Researcher: The target is glucose-6-phosphate isomerase from Bacillota, possibly a single domain of it: MNEKIEAGFFTVFNRQENILENYDHYEERKLSDMHRYFAAEDIRQQMALANNEVIYRVYKKTAPLIAGELEQAVTVINPGQVNGEFFMTKGHYHINEKCSEVFFTLKGEGLLLLQKGQETKWLEMKPDVITYIPAGWGHRTINTSLSEPFVFIAFWPANAGHNYQKSLDEPFGRRVFFYNGSYIVSKVL

The starting design is a 66-residue minibinder: MSKLDKRIERLEAELIKAAAKRLARKRKKNPGKRVTVREKGVLKDADGNVVAAVDVTMVYPPKKKR

Co-folded model of the target and the binder:
């Protein structure tokens, strides 16, 4: 897997199925995969035992893990909540802290949470919005709808890596909750 | 759940209620528009030291036109 890509190719976003056609890697996260990510861990566990819903799916087109190559993926976050906290990705940092990332929102609506140290930001994501994730920032994406899927495509350097240990060491300080047609971004210090 | 955790949850609930009241008034003055309110609070120990801070931002997005 050290050979760089020498010829052009394409992928296709299938708008009806919400998948990246010609994907070669698939991941999904169910409620049972999200141990201690939601604020109400006891409720997450009860929900997983009752009906282990899929929170999100990732359809990825891989590339060689070398400098200059790009990876891409479509992520679909289902609508839902755990005790008022919207469905969300686990969140991560890049191992290569010089690598940034770009998201393009395809459907639905959501938020991007960004964190570096104690500094936090969030950006609204809506169809046709292109969102820049600066190098060194951890990021988590949230579906702020309880009725519609939130769909975006991401592009990142293939040699960025996913630093899950840093996400455990520096958990996201902000959480996003549903409240009567609104969303709430809270932080407890 | 610790006593401090219960105090933090109570403070957060109070801030959410306050934010909801202000949001409702802002929505009446700004129909169809996104409205945002912020509420903040701190908890202190017996010596006056801040032991927790809660920051709540409540956003009502504009209605979709469909």
């Amino acid at each position: 897997m050290n050979e760089k890509i020498e010829a052009g190719f394409f992928t296709v976003f299938n708008r009806q199925e919400n998948i990246l056609e010609n994907y070669d890697h698939y991941e999904e996260r169910k409620l049972s995969d999200m141990h201690r990510y939601f604020a109400a861990e006891d409720i997450r566990q009860q929900m997983a035992l009752a009906n282990n819903e899929v929170i999100y799916r990732v359809y990825k087109k891989t590339a060689p893990l070398i400098a200059g190559e790009l990876e891409q993926a479509v992520t679909v976050i289902n609508p839902g909540q755990v005790n008022g906290e919207f469905f969300m990705t686990k969140g991560h940092y890049h191992i290569n802290e010089k690598c940034s990332e770009v998201f393009f929102t395809l459907k639905g609506e959501g938020l991007l949470l960004l964190q570096k140290g104690q500094e936090t930001k969030w950006l609204e994501m809506k169809p046709d919005v292109i969102t820049y994730i600066p190098a060194g920032w951890g990021h988590r994406t949230i579906n702020t709808s309880l009725s519609e899927p939130f769909v975006f495509i991401a592009f990142w350097p293939a040699n960025a890596g996913h630093n899950y240990q840093k996400s455990l060491d520096e958990p996201f300080g902000r959480r996003v909750f549903f409240y009567n047609g609104s969303y709430i971004v809270s932080k407890v210090l | 759940m610790s006593k401090l955790d219960k105090r933090i949850e109570r403070l957060e609930a109070e801030l959410i209620k306050a934010a909801a009241k202000r949001l409702a008034r802002k929505r009446k003055k700004n129909p169809g528009k996104r409205v945002t309110v912020r509420e903040k609070g701190v908890l202190k120990d017996a010596d006056g030291n801040v032991v927790a801070a809660v920051d709540v931002t409540m956003v009502y997005p504009p209605k979709k036109k469909r």

How does it sit?

Modeller: All structures and binding effects here are computer predictions, not measurements. The binder's second strand pairs with a target strand, its A53, D55, T57 and V59 making backbone hydrogen bonds to target L189, K187, V185 and Y183. Its first helix lays I8 against target V188 and I16 against Y179 and I184, while E12 hydrogen-bonds to S186. Binder R34 and D55 form salt bridges with target E124 and R174.

Researcher: What do A52G and A53S do, in the binder's second strand?

Modeller: They are expected to enhance affinity. Position 52 only grazes target L189 either way, and S53 keeps the backbone bond to L189 but loses alanine's packing. These contacts don't explain the gain. This variant becomes the parent sequence, the basis for further swaps and comparisons.

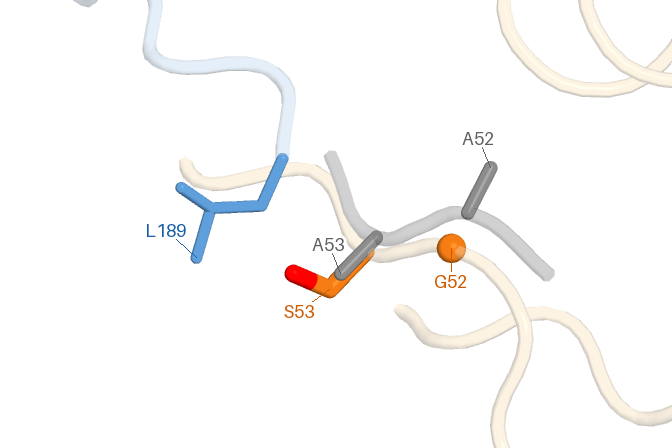
A52G and A53S near L189, with old side chains gray, new ones orange and target residues blue. Each close-up shows one of several predicted models, with close polar atoms joined by dashes; a bond that most other predictions lack is treated as absent in the text.

Researcher: And Y60H with P61R, where that strand becomes a loop?

Modeller: The modelled interaction gets stronger. H60 loosens tyrosine's contact with target G181. But where proline hardly reached G181, R61 forms a salt bridge with target E109, hydrogen-bonds to T144 and its backbone, and lies against Y183. Arginine's long stem and charged, hydrogen-donating tip probably drive the gain, though neither swap is isolated. Both carry forward.

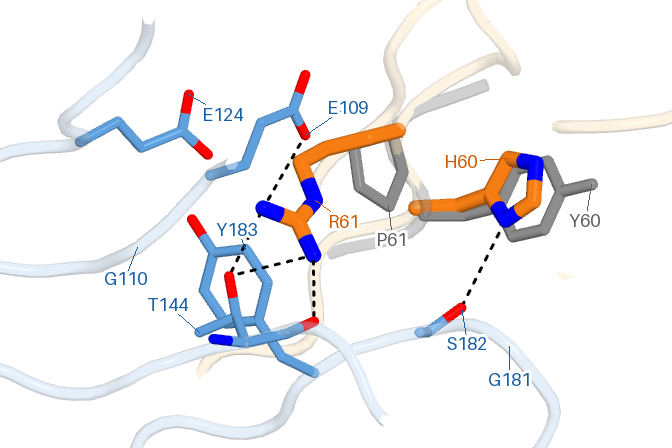
Y60H and P61R with target E109, T144, G181 and Y183.

Researcher: What about R61N and K64R in that loop?

Modeller: The pair is predicted to be neutral. N61 trades arginine's contacts for a hydrogen bond to target E124, while R64 makes a salt bridge with E109, which lysine only brushed. The new contacts may offset the lost ones. The parent sequence stays.

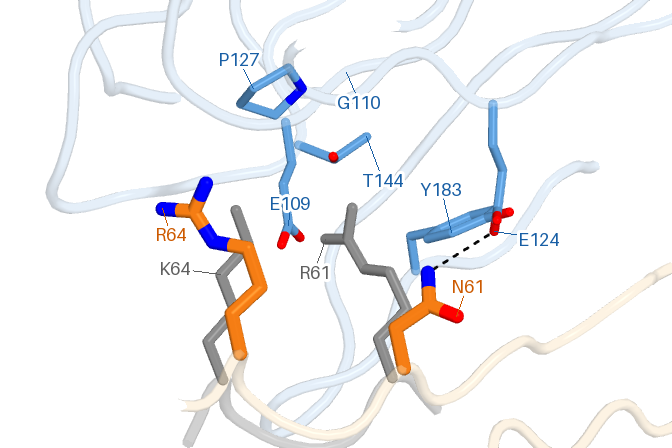
R61N and K64R with target E109, E124, P127 and T144.

Researcher: Suppose helix swap E12M comes with R61F?

Modeller: That is expected to reduce affinity sharply. M12 rests against target S186 without glutamate's hydrogen bond. F61 leans on E109 but can supply neither the salt bridge nor the T144 bonds. Both put nonpolar groups beside polar partners, so either could be responsible.

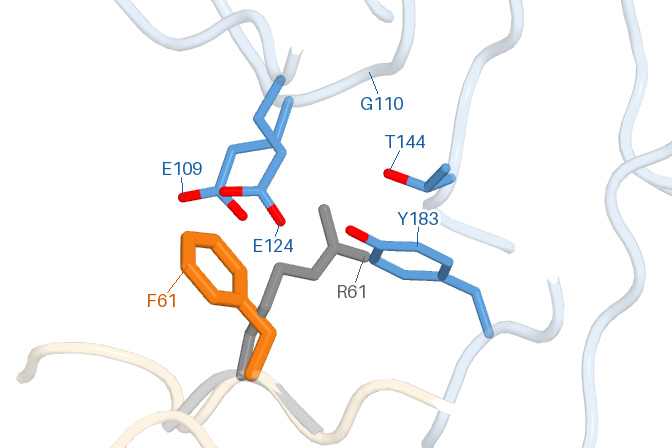
R61F with target E109, T144 and Y183.

Researcher: How about R34N in a loop and V56I in the strand?

Modeller: Together they are predicted to be harmless, but aren't kept. N34 loses the salt bridge to target E124. The larger I56 meets I184 and S186, which valine only skimmed, and binder R61 settles against E109. Better packing may balance the lost charge pair.

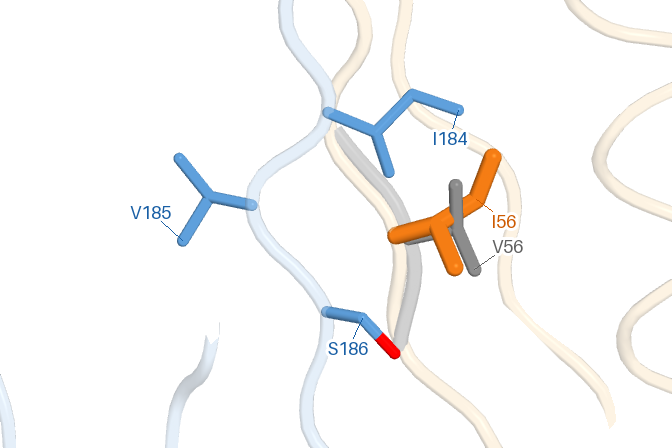
V56I with target I184, V185 and S186.

Researcher: And E12Y with strand swap V59L?

Modeller: The predicted effect is negative. Y12 lies against target S186 but loses the hydrogen bond. L59 keeps its backbone bond and packing with Y183 and also reaches W122, while binder R61 gains packing with E109. The lost bond is a plausible cause, though leucine may contribute.

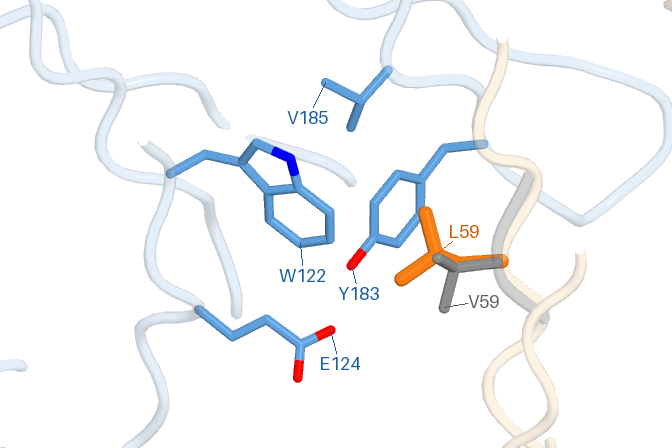
V59L with target W122 and Y183.

Researcher: What happens with R34L and R61Y?

Modeller: They are predicted to be strongly deleterious. The binder can't be placed reliably, so the new contacts are unknown. Removing the arginines that paired with target E124 and E109 may leave too little charge attraction.

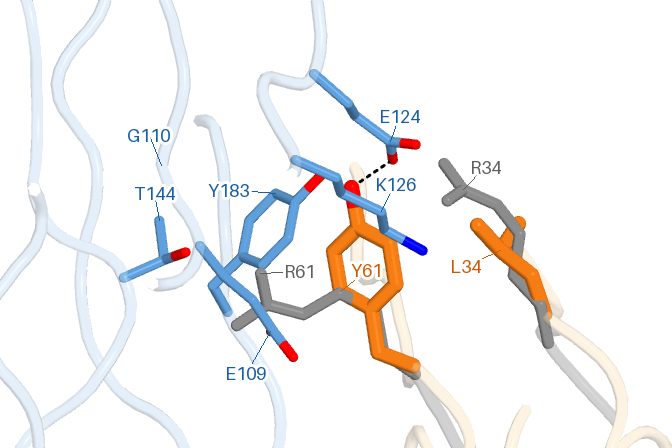
R34L and R61Y with target E109, E124, K126 and T144.

Researcher: And S53A with R61K?

Modeller: The modelled interaction gets weaker. A53 regains packing with target L189. K61 keeps the E109 salt bridge and Y183 contact but loses the T144 bonds. That suggests arginine offers more than charge, although undoing the serine could also matter.

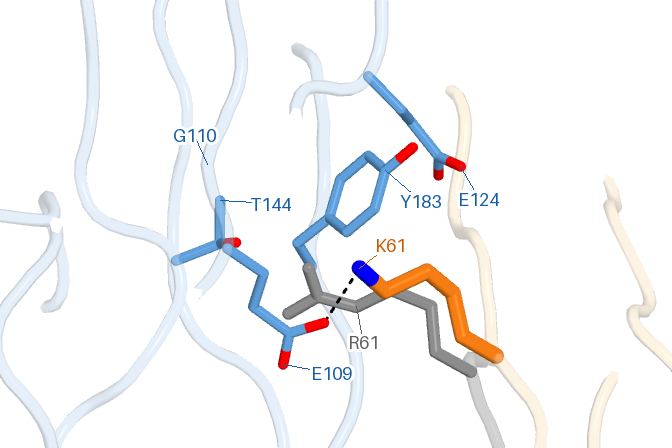
R61K with target E109, T144 and Y183.

Researcher: What do V56L and K64M give?

Modeller: They are predicted to be beneficial. L56 reaches target I184 and S186, largely beyond valine's range. M64 lies across G108, E109 and P127, where lysine made only glancing contact, and binder R61 presses against E109 too. Longer or less polar side chains seem to cover these surfaces better, though the credit is shared. This is now the parent sequence.

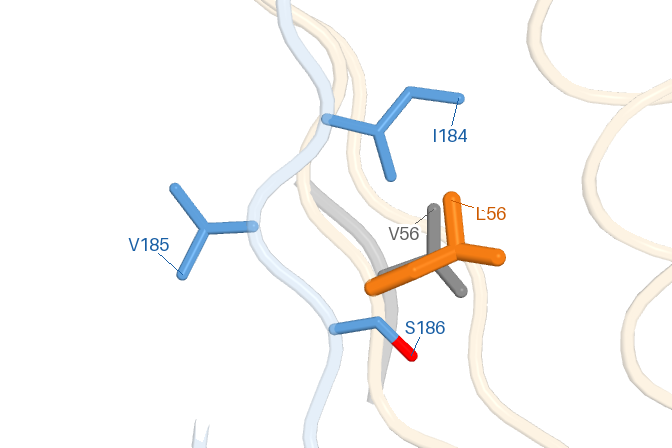
V56L with target I184, V185 and S186.

Researcher: What about K28R in the helix and K63P in the loop?

Modeller: Predicted affinity is essentially unchanged. Neither position holds a lasting contact with the target before or after, which probably explains it. Neither swap is retained.

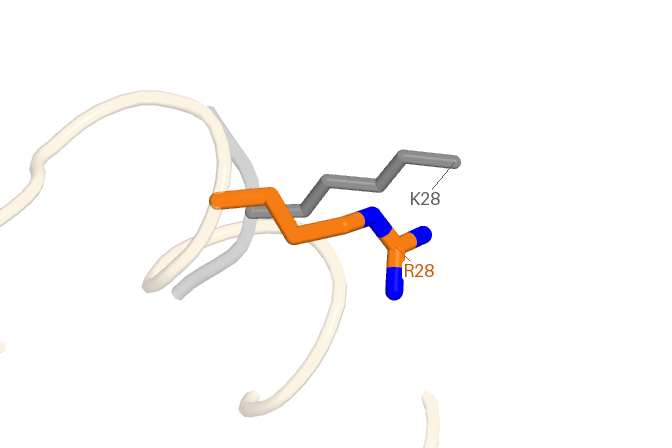
K28R, with no target residue near enough to draw.

Researcher: And I8P with L23R, both in the helix?

Modeller: The combination is predicted to be neutral. P8 loses most of isoleucine's contact with target V188, and proline generally disturbs helices. R23, unlike leucine, sits firmly against S182, hydrogen-bonding to it and to the backbone of Y179 and N180. Binder V54 also meets V188, and H60 bonds to G181 and S182. Gains and losses may cancel, and the parent sequence stands.

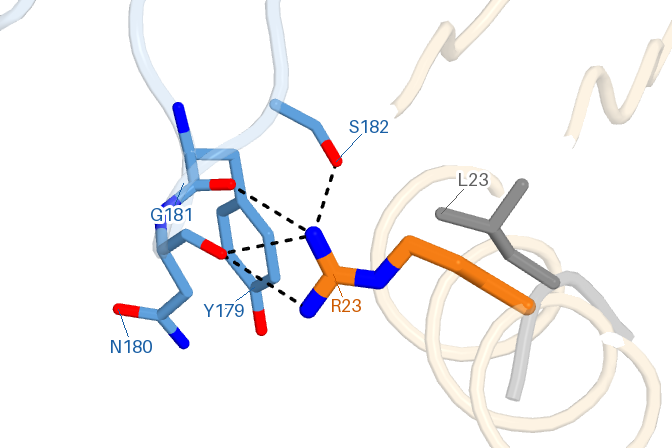
L23R with target Y179, N180, G181 and S182.

Researcher: How does L56W with R61L fare?

Modeller: It is predicted to be very harmful, and no trustworthy binding arrangement emerges. Leucine cannot reproduce R61's polar bonds to target E109 and T144, and tryptophan might crowd I184 and S186, but both explanations are inferences.

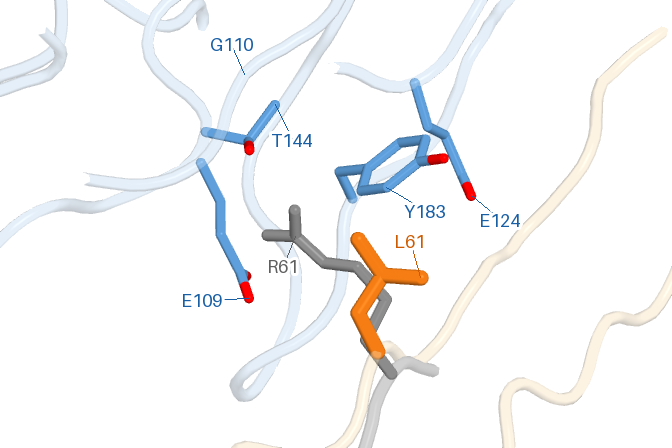
R61L with target E109, T144 and Y183.

Researcher: And R34S with V59M?

Modeller: The modelled interaction gets much weaker. Short S34 loses both packing and salt bridge with target E124. M59 keeps valine's contacts with Y183, and binder H60 gains a bond to S182. Losing E124 is the visible cost, but the R34N variant tolerated losing that bridge, so methionine may share the blame.

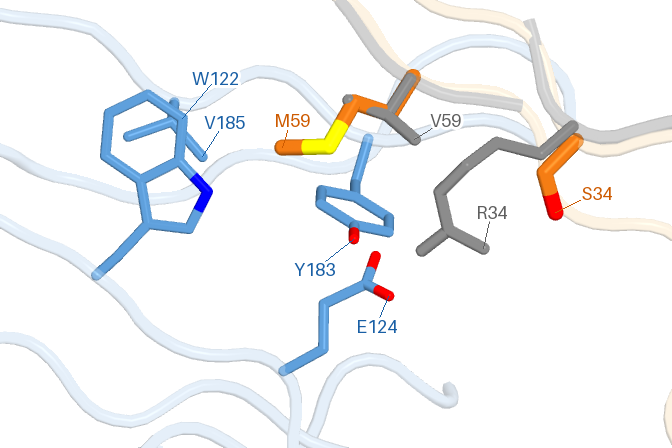
R34S and V59M with target W122, E124 and Y183.

Researcher: What if R61L comes with V59I?

Modeller: Expect reduced affinity. I59 preserves the Y183 contacts on the target, and binder H60 bonds to S182. L61 still touches Y183 but loses E109 and T144, the likeliest reason for the decline.

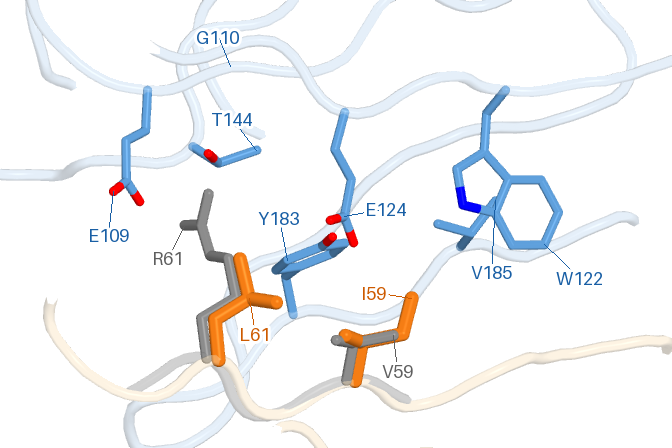
V59I and R61L with target E109, T144 and Y183.

Researcher: And I8F with M64I?

Modeller: The predicted effect is negative. F8 contacts target V188 as isoleucine did. I64 retains E109 but loses G108 and P127, perhaps because a shorter, branched side chain cannot span what flexible methionine does. Phenylalanine's part remains uncertain.

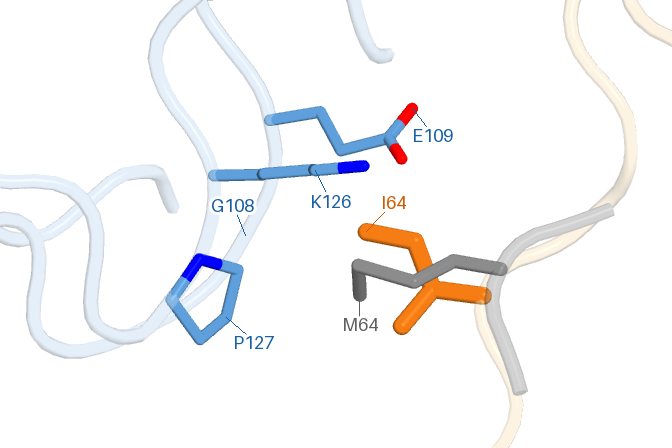
M64I with target G108, E109 and P127.

Researcher: What about E12D with V59L?

Modeller: They are expected to reduce affinity greatly. D12 keeps the charge but is a carbon shorter and loses the hydrogen bond to target S186. L59 holds the same Y183 contacts as valine. Glutamate's reach seems important, though a cost from leucine can't be excluded.

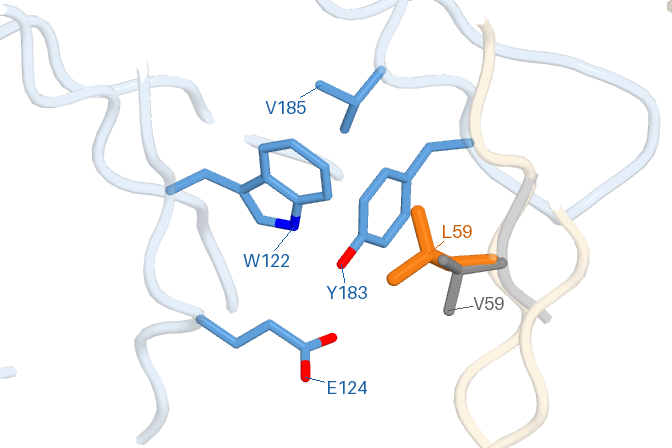
V59L with target W122 and Y183.

Researcher: And the loop swaps A46K and K63P?

Modeller: They are predicted to be harmless, with no gain. Old and new side chains alike stay out of regular contact with the target, and the parent sequence is unchanged.

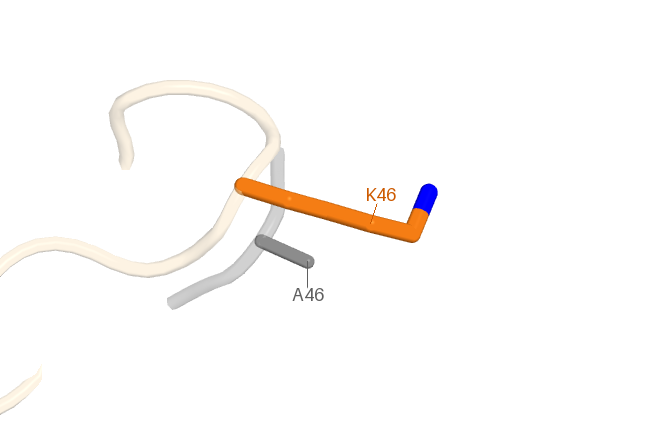
A46K, with no target residue within drawing range.

Researcher: Which design is best overall?

Modeller: The one carrying A52G, A53S, V56L, Y60H, P61R and K64M, with a confidently modelled interface and far stronger predicted binding than the start: MSKLDKRIERLEAELIKAAAKRLARKRKKNPGKRVTVREKGVLKDADGNVVGSVDLTMVHRPKMKR

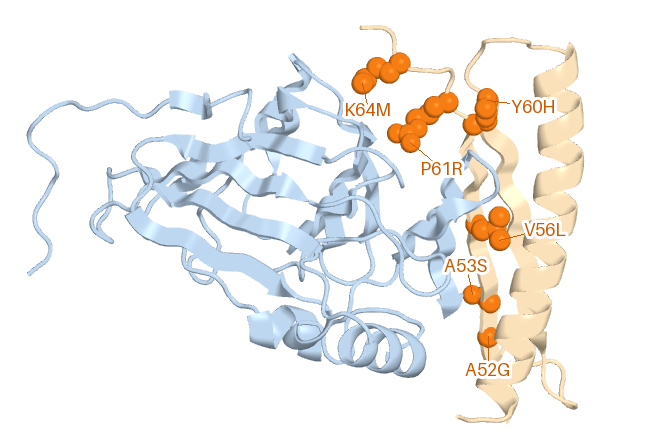
The final complex, with the target pale blue, the binder pale orange and side chains differing from the start as orange spheres.

Researcher: So what does this target want from a binder?

Modeller: The predictions favor a strand pairing through binder positions 53, 55, 57 and 59 with the target's Y183 to L189 stretch. Around it they favor nonpolar cover: binder I16, A20 and M58 over target Y179, I8 over V188, L56 over I184, and M64 across G108, E109 and P127. The preferred polar residues are long: binder R61 for target E109 and T144, E12 for S186 and, less certainly, R34 for E124.

They argue against nonpolar or aromatic residues at binder position 61 and against losing the hydrogen bond from 12. Valine is the safest choice at 59, while 28, 46 and 63 appear tolerant. Since every swap comes paired with another, these preferences for individual positions remain inferences.